Engineer: The target is a 2OG-Fe dioxygenase family protein from Pseudomonadota, and the binder is a nanobody, numbered sequentially along its chain.

Target sequence: MGHLEQLSYLKLGLSSENLLEEGYQFLPGSAWIFPSYLSKFWDQLVDSWNYLELDTYMKKGDIYRYRKFGRFIYDDTTGHVQPIINSSFYQSKTINQYAGDVERSFTHLDDNIYKNRFLHYIIASSLHHFIETYKLTEKKWEVTLHQFRILATKELTGLPTPEGIHQDGHKFISMHLINRQNVNGGISSIYNSDKDKLSEITLKKPMDSLFLNDELLYHSVSPITPKSDDTSYRDILVIDYNIAK

Starting binder: QVQLVESGGGSVQAGGSLRLSCAASGSTISNYNMAWFRQAPGKGREGVAVIGANGMKFDAVKGRFTISQDNAKNTLYLQMNSLKPEDTAMYYCAATRDYDRGRDLFEPSAYDYWGQGTQVTVSS

This is the structural model for those sequences.
Amino acid sequence: MGHLEQLSYLKLGLSSENLLEEGYQFLPGSAWIFPSYLSKFWDQLVDSWNYLELDTYMKKGDIYRYRKFGRFIYDDTTGHVQPIINSSFYQSKTINQYAGDVERSFTHLDDNIYKNRFLHYIIASSLHHFIETYKLTEKKWEVTLHQFRILATKELTGLPTPEGIHQDGHKFISMHLINRQNVNGGISSIYNSDKDKLSEITLKKPMDSLFLNDELLYHSVSPITPKSDDTSYRDILVIDYNIAK
Amino acid sequence: QVQLVESGGGSVQAGGSLRLSCAASGSTISNYNMAWFRQAPGKGREGVAVIGANGMKFDAVKGRFTISQDNAKNTLYLQMNSLKPEDTAMYYCAATRDYDRGRDLFEPSAYDYWGQGTQVTVSS
Repeated sequence: MGHLEQLSYLKLGLSSENLLEEGYQFLPGSAWIFPSYLSKFWDQLVDSWNYLELDTYMKKGDIYRYRKFGRFIYDDTTGHVQPIINSSFYQSKTINQYAGDVERSFTHLDDNIYKNRFLHYIIASSLHHFIETYKLTEKKWEVTLHQFRILATKELTGLPTPEGIHQDGHKFISMHLINRQNVNGGISSIYNSDKDKLSEITLKKPMDSLFLNDELLYHSVSPITPKSDDTSYRDILVIDYNIAK
Repeated sequence: QVQLVESGGGSVQAGGSLRLSCAASGSTISNYNMAWFRQAPGKGREGVAVIGANGMKFDAVKGRFTISQDNAKNTLYLQMNSLKPEDTAMYYCAATRDYDRGRDLFEPSAYDYWGQGTQVTVSS
């Protein structure tokens, strides 16, 4: 009964009609009800953003993005999330597409974050939500996950999506806010295939989440700037989902 | 300093529902970690649900109960569904400002402020 019992505990009782009909859905963090044992794993997960490393695939001089990544296999027959720790250096084109056409290894999640039970819960709950919404029969899924911190200062505007309006090149994406300190901006915009804007959504509270059908829609995130003279940052978890081949 | 007063308890048949309220005064509850605890006869207090000051919700009863709050009314709620006789207990609202991540918010010792309780009785 591994993770399947835990998935039934997740009260994503909001209608999935918007996700099915519109291809995207906002879920406020307050709509998540987590099992009590996950609270200490949330604290561990949040703290790990303080140890992210500068993203070396940004343009020279772009020192505002910090990143780690991980890969997992998800099995919907069991709800099990299996880390793939040793695959790190030779990424598929699917993994590379988040950073554009850059080939190469990214800094990996710490081992304790690969095994973090809150993180596994987010992956399993989010992917199961997509599978149930679209009534998909595929049982095995590849999961690519990125931790991002975007910094801003008075002198440095943070660009969450410097490439602008884009698709990540995956079947589904979920984005989950971890923390937001002293920031203006960071507004997610959703577009149809003609690049007409469909919606604007700002993730503000922990676990405010955006689910997106990346095969149908495009997205961008507006720049961030400080509200005051203190350090500003936006911490986000971005998860990409594809059917395993 | 926050003062907490519970209401909404009562008797209900198994399978039924109740909604508990906890009216707060003296401070704004959105700045607090808030919880519902319960104590059955002959047992210790046990944590049932928590809503952190950050808005995140945790539940020890496998999703049958939903904690929520209305900041405009300064009130905490517990929606109790699919009630069972073992849910019979005195229910307490609790609050603390302690944001120390090492503290277990399902332990009574984590909380500084308590209501007087409201009785819930579930008959078979």

How does it sit?

Analyst: All structures and binding effects here are computed, not observed. CDR2 makes most of the contact. The binder's Lys57 and Asp59 form backbone hydrogen bonds with the target's Phe34, and Asp59 also with its Ser36. The binder's Met56 and Phe58 rest on a largely hydrophobic patch around the target's Phe34 and Phe118, while Phe106 reaches in from CDR3. We compare each variant with the template, the best design so far.

Engineer: Take Asp59 to Thr with Arg101 to Lys. Beyond its backbone bonds, Asp59 hydrogen-bonds to the target's Tyr9 and touches Ile33. Arg101, in CDR3, grazes the target's Asp43 and Asp47. Is this likely to strengthen binding?

Analyst: No, it probably weakens it greatly. No reliable complex emerges. Losing the Tyr9 bond might matter, but the mutations can't be separated.

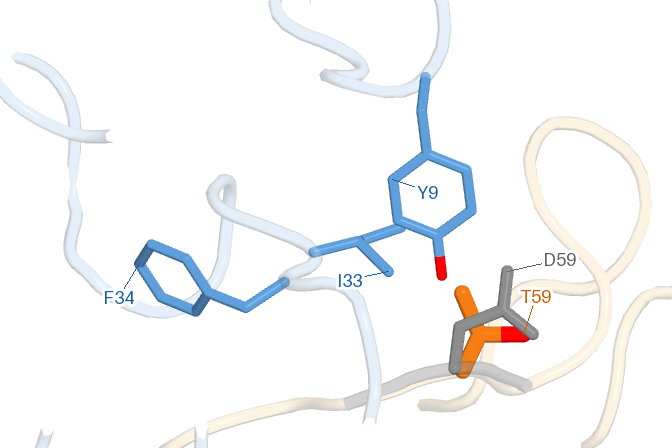
Asp59 to Thr overlaid on the template's pose, with the old side chain gray, the new one orange, and target Tyr9, Ile33 and Phe34 blue. Throughout, dashed lines are the polar contacts of just the one model drawn; the text follows the consensus of the predictions, so the two can differ.

Engineer: Gly55 skims the target's Ser30, and Met56 nestles against its Phe34, Trp42, Phe118 and Pro206. Tell me if Gly55 to Asn with Met56 to Arg compromises binding.

Analyst: Yes, severely, by prediction. The binder finds no convincing placement. A charge in that hydrophobic patch is a plausible cause, though Asn55 may contribute.

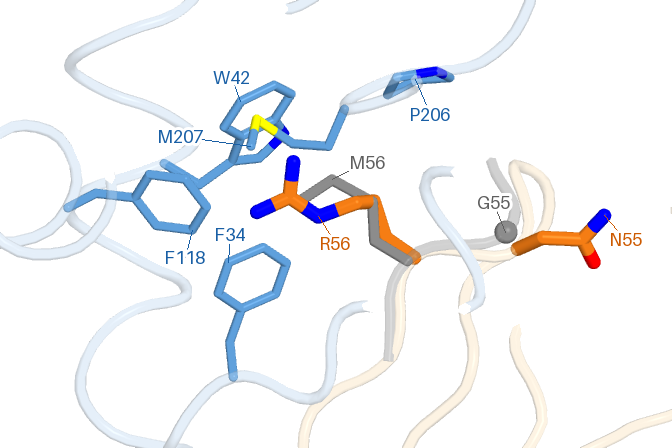
Met56 to Arg and Gly55 to Asn overlaid on the template's pose, near target Phe34, Trp42, Phe118, Pro206 and Met207.

Engineer: Say we make Arg101 to His and Phe106 to Asn, removing the ring that leans on the target's Ser36. Gain, loss or no real change?

Analyst: A predicted loss. Asn106 hydrogen-bonds to the target's Ser39 and Ser36 backbone, but His101 has no lasting contact, and Phe58 loses the target's Leu38. The new bonds apparently don't make up for what goes.

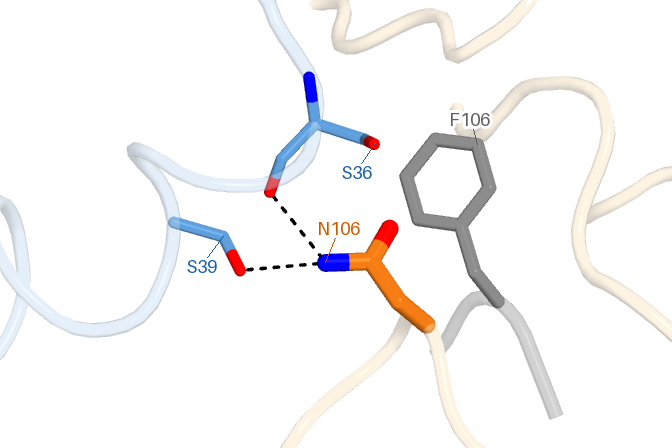
Phe106 to Asn beside target Ser36 and Ser39.

Engineer: How should Gly55 to Arg with Phe106 to Trp rank against the template? Those residues border the target's Ser30 and Ser36, respectively.

Analyst: Far below it in predicted binding, with no dependable pose. Both add bulk, so crowding is possible, but I can't say where.

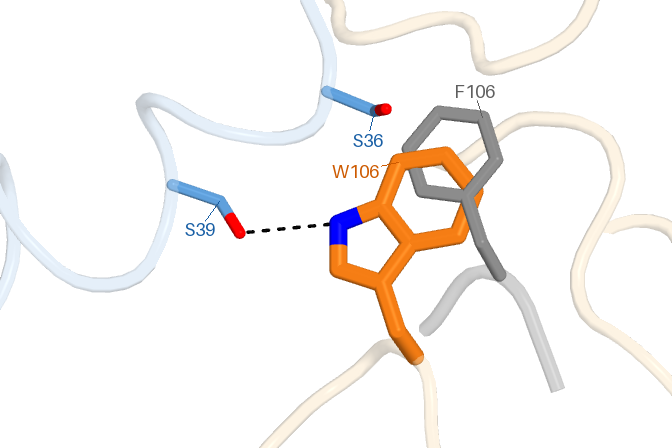
Phe106 to Trp with target Ser36 and Ser39.

Engineer: Asn54, in CDR2, rests on the target's Pro206, and Arg101 brushes its Asp43 and Asp47. Does Asn54 to Tyr with Arg101 to Asn make a stronger binder or a weaker one?

Analyst: A much weaker one is expected, and its placement is uncertain. Tyrosine may fit poorly where a small polar residue sits, although position 101 also loses its charge.

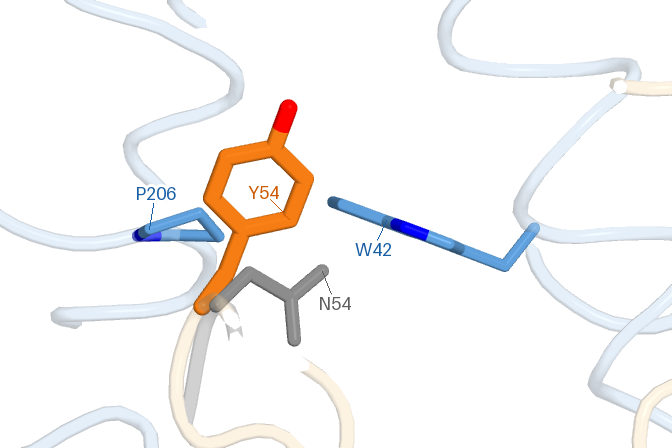
Asn54 to Tyr near target Trp42 and Pro206.

Engineer: Phe58 contacts the target's Phe34, Ser36, Leu38, Ser39 and Phe118, and Asp59 bonds to its Tyr9. Is Phe58 to Ile with Asp59 to Glu likely to strengthen binding?

Analyst: No, it probably weakens it sharply. There is no trustworthy complex. Branched isoleucine may not cover the same surface as a flat ring, and glutamate moves the charge outward.

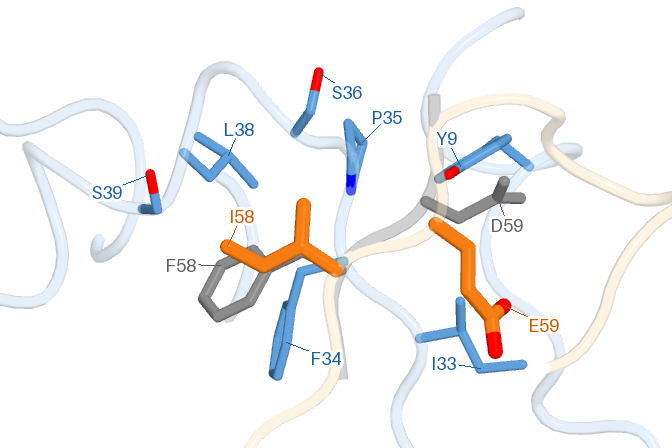
Phe58 to Ile and Asp59 to Glu overlaid on the template's pose, with target Tyr9, Ile33, Phe34, Pro35, Ser36, Leu38 and Ser39.

Engineer: At those same positions, tell me if Phe58 to Met with Asp59 to Ala compromises binding.

Analyst: Yes, predicted binding falls steeply, again without a settled pose. Methionine is hydrophobic but lacks the ring's rigid face, and alanine can't bond to the target's Tyr9. Either could matter.

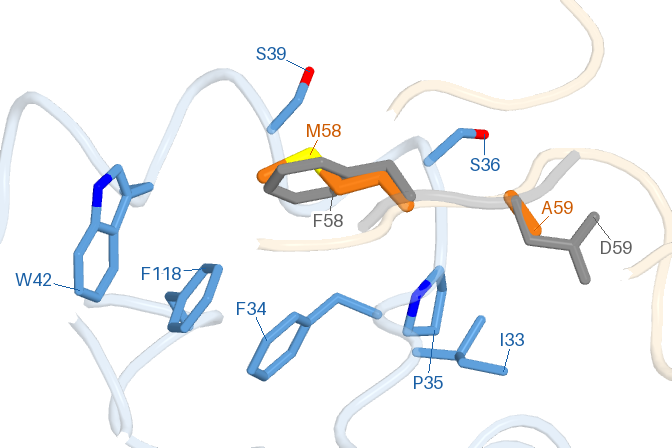
Phe58 to Met and Asp59 to Ala among target Ile33, Phe34, Pro35, Ser36, Ser39, Trp42 and Phe118.

Engineer: Suppose we combine Gly55 to Arg, Phe58 to Leu and Arg101 to Ser, changing a residue on the hydrophobic patch and two light contacts. Gain, loss or no real change?

Analyst: A large computed loss, with no credible docking. Removing the ring at 58 is a recurring suspect, but Arg55 also appears in an earlier large loss.

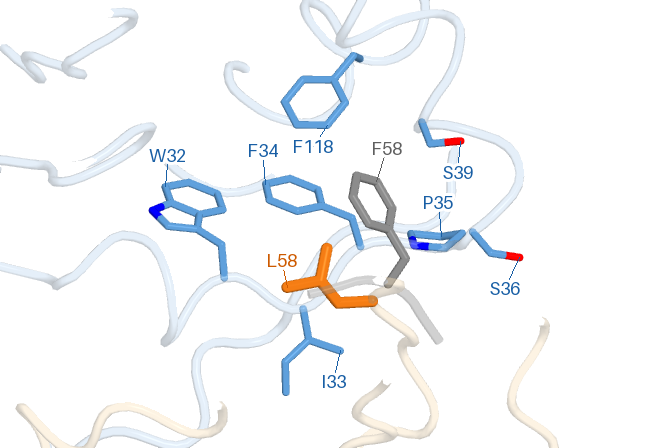
Phe58 to Leu near target Trp32, Ile33, Phe34, Pro35, Ser36, Ser39 and Phe118.

Engineer: Met56 sits on the hydrophobic patch, and Lys57 bonds to the target's Ser30 backbone while lying against Ser30 and Ile33. Where should Met56 to Trp, Lys57 to Phe and Arg101 to Tyr together rank?

Analyst: Far below the template, by prediction. No clear binding mode remains. Tryptophan may be too bulky, and phenylalanine's side chain can't donate that hydrogen bond.

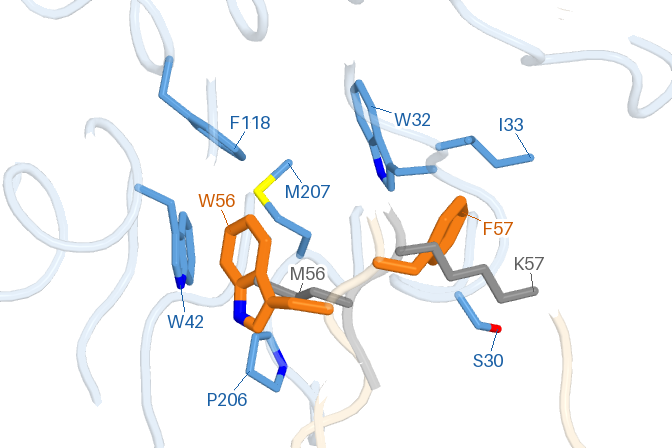
Met56 to Trp and Lys57 to Phe overlaid on the template's pose, with target Ser30, Trp32, Ile33, Trp42, Phe118, Pro206 and Met207.

Engineer: Asp59 bonds to the target's Tyr9, and Arg101 lies near its aspartates. With Asp59 to Trp and Arg101 to Glu, is the binder stronger or weaker?

Analyst: Weaker, as modelled. Trp59 keeps the backbone bonds and Ile33 contact but loses Tyr9. Glu101 makes no stable contact, perhaps repelled by the aspartates. Lys57 also loses the target's Ile33, and Phe58 its Leu38.

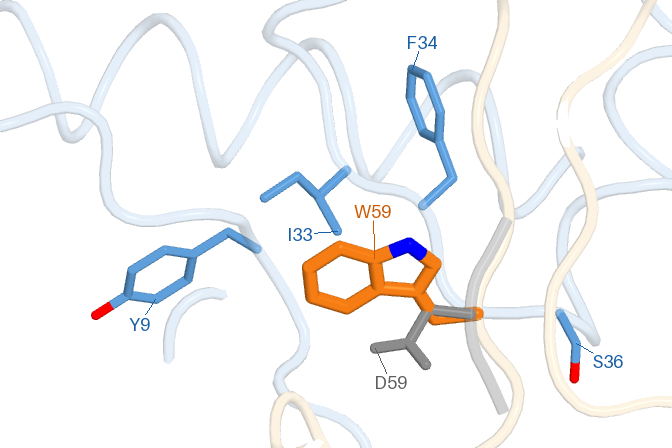
Asp59 to Trp with target Tyr9, Ile33, Phe34 and Ser36.

Engineer: Is Gly55 to Leu with Lys57 to Gln likely to strengthen binding? Both old residues meet the target's Ser30, and Lys57 also its Ile33 and Phe34.

Analyst: No, it's probably neutral, so the template stays. Leu55 still just skims Ser30, and Gln57 keeps both hydrogen bonds while giving up the packing. Phe106 gains the target's Ser39, and Phe58 loses its Ser36. So 55 apparently needn't be glycine, nor 57 charged.

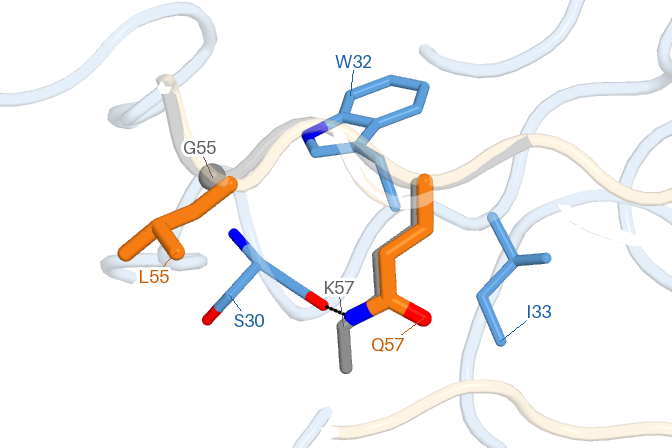
Lys57 to Gln and Gly55 to Leu beside target Ser30, Trp32 and Ile33.

Engineer: Tell me if Lys57 to Arg, Tyr99 to Pro and Arg101 to Lys compromise binding. Lys57 holds the target's Ser30 backbone, Tyr99 in CDR3 has no regular contact, and Arg101 grazes the aspartates.

Analyst: They don't; they're predicted to strengthen it, and this becomes the template. Arg57 keeps the hydrogen bonds and Ile33 contact. Lys101 forms a salt bridge with the target's Asp47, and the backbone of framework Lys62 bonds to its Tyr9. Pro99 stays off the target but might stiffen CDR3. The salt bridge may help, though Lys101 is also in the very first variant, so it is no guarantee.

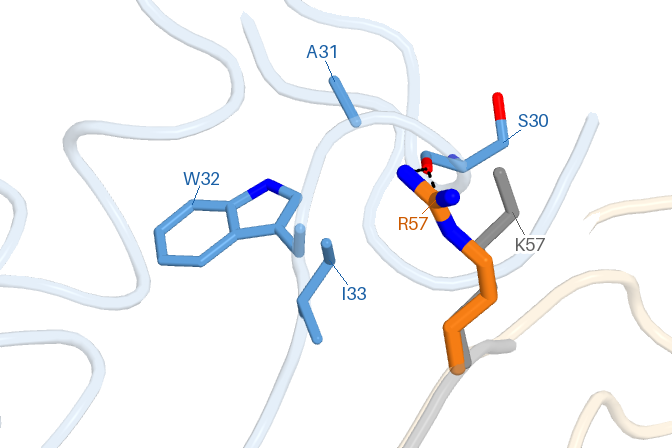
Lys57 to Arg with target Ser30, Ala31, Trp32 and Ile33.

Engineer: On this template, Asp59 keeps only its backbone bonds to the target's Phe34 and Ser36, and Arg97 in CDR3 has no steady contact. Say we make Asp59 to Thr and Arg97 to Ala. Gain, loss or no real change?

Analyst: A predicted gain, and both carry forward. Thr59 keeps those bonds and packs against the target's Ile33, although Lys62 loses its Tyr9 bond. Ala97 makes no contact, so any effect is presumably indirect. Thr59 and Lys101 together fare badly on the starting design, so context seems to matter: here Asp59 has no Tyr9 bond to lose.

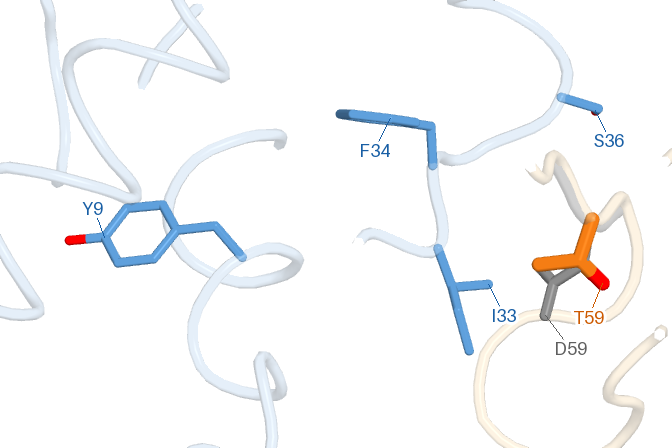
Asp59 to Thr beside target Tyr9, Ile33, Phe34 and Ser36.

Engineer: Phe58 now contacts the target's Phe34, Leu38, Ser39 and Phe118. In CDR3, Asp104 brushes its Ser39 and Phe106 touches its Ser36. How should Phe58 to Met, Asp104 to Tyr and Phe106 to Tyr rank?

Analyst: Far below the template in predicted binding, with no reliable placement. Losing the ring at 58 fits the earlier pattern, though the tyrosines could also crowd the interface.

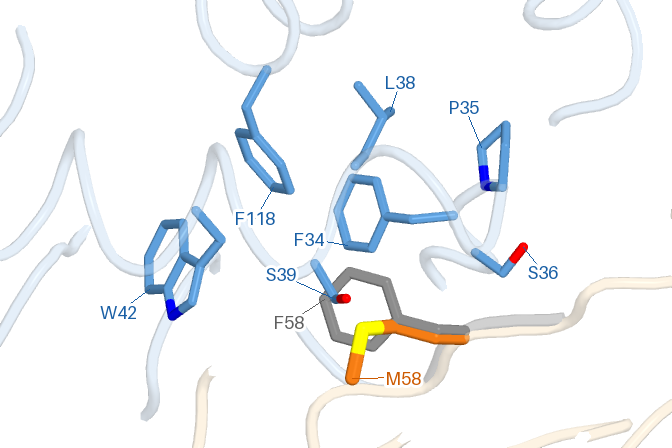
Phe58 to Met overlaid on the template's pose, with target Phe34, Pro35, Ser36, Leu38, Ser39, Trp42 and Phe118.

Engineer: Asn54 rests on the target's Pro206, while Arg103 in CDR3 makes no consistent contact. Stronger or weaker with Asn54 to Leu and Arg103 to Asn?

Analyst: Much weaker, by prediction, and the pose is unresolved. Leucine and tyrosine at 54 both accompany large losses, so asparagine may help shape the loop. Neither is tested alone.

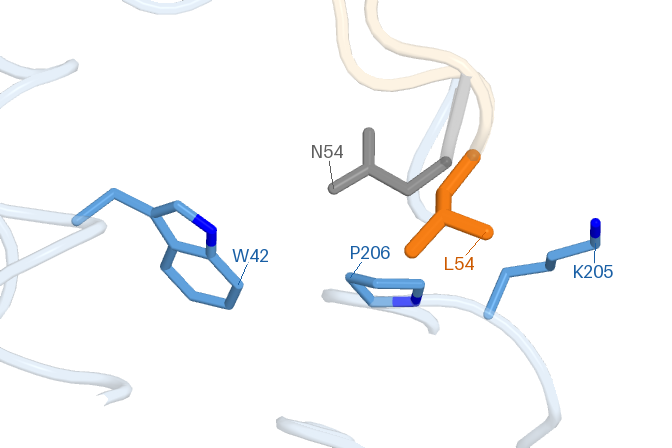
Asn54 to Leu overlaid on the template's pose, near target Trp42, Lys205 and Pro206.

Engineer: Met56 and Phe58 share the target's Phe34 and Phe118. Is Met56 to Trp with Phe58 to Leu likely to strengthen binding?

Analyst: No, it probably weakens it drastically. No convincing complex forms. Both remain hydrophobic, which suggests this patch selects for shape too.

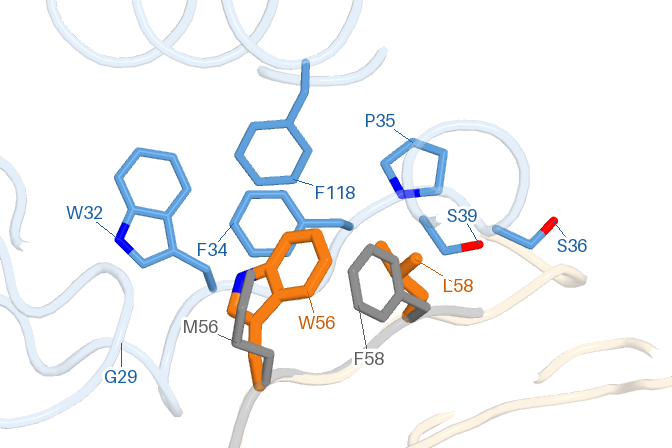
Met56 to Trp and Phe58 to Leu overlaid on the template's pose, with target Gly29, Trp32, Phe34, Pro35, Ser36, Ser39 and Phe118.

Engineer: Neither Gly52 in CDR2 nor Asp112 in CDR3 holds any contact with the target. Tell me if Gly52 to Lys with Asp112 to Gln compromises binding.

Analyst: It doesn't; predicted binding improves, and both are kept. Lys52 forms a salt bridge with the target's Asp43, while Gln112 stays clear. Lys62 gains hydrogen bonds to the target's Tyr121 and Ile33 backbone, and Phe106 gains its Ser39. The charge pairing is a plausible reason, though it isn't isolated.

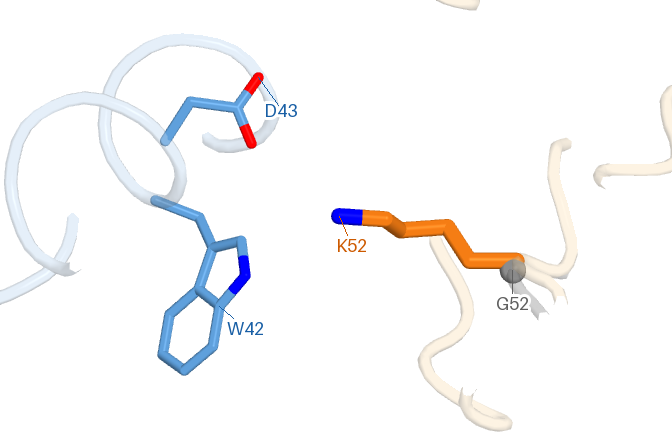
Gly52 to Lys beside target Trp42 and Asp43.

Engineer: Which design is best overall?

Analyst: That one, predicted to bind far better than the start, with a confidently modelled interface. It carries Lys52, Arg57, Thr59, Ala97, Pro99, Lys101 and Gln112.

Final binder: QVQLVESGGGSVQAGGSLRLSCAASGSTISNYNMAWFRQAPGKGREGVAVIKANGMRFTAVKGRFTISQDNAKNTLYLQMNSLKPEDTAMYYCAATADPDKGRDLFEPSAYQYWGQGTQVTVSS

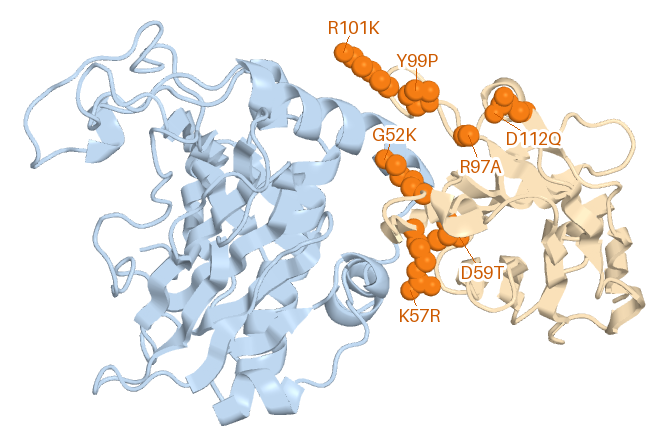
The final complex, with the target pale blue, the binder pale orange, and side chains that differ from the start as orange spheres.

Engineer: So what does this target want from a binder?

Analyst: The predictions favor a CDR2 that pairs its backbone with the target's Phe34 and Ser36, with flexible methionine at 56 and a phenylalanine ring at 58 on the hydrophobic patch. They favor keeping Asn54 against the target's Pro206, a hydrogen-bond donor at 57 for its Ser30 backbone, and, in this context, threonine at 59 against its Ile33.

Around that core, they favor Phe106 on the target's Ser36 and Ser39, Lys62 reaching its Tyr121, and positive charge facing its aspartates. Lys52 supplies that at Asp43, while the Lys101 bridge is not among the final design's main contacts.

They disfavor charge or bulk at 56, losing the ring at 58, larger hydrophobic residues at 54, and possibly arginine at 55 or an acid at 101. Every variant combines mutations, so each preference remains an inference.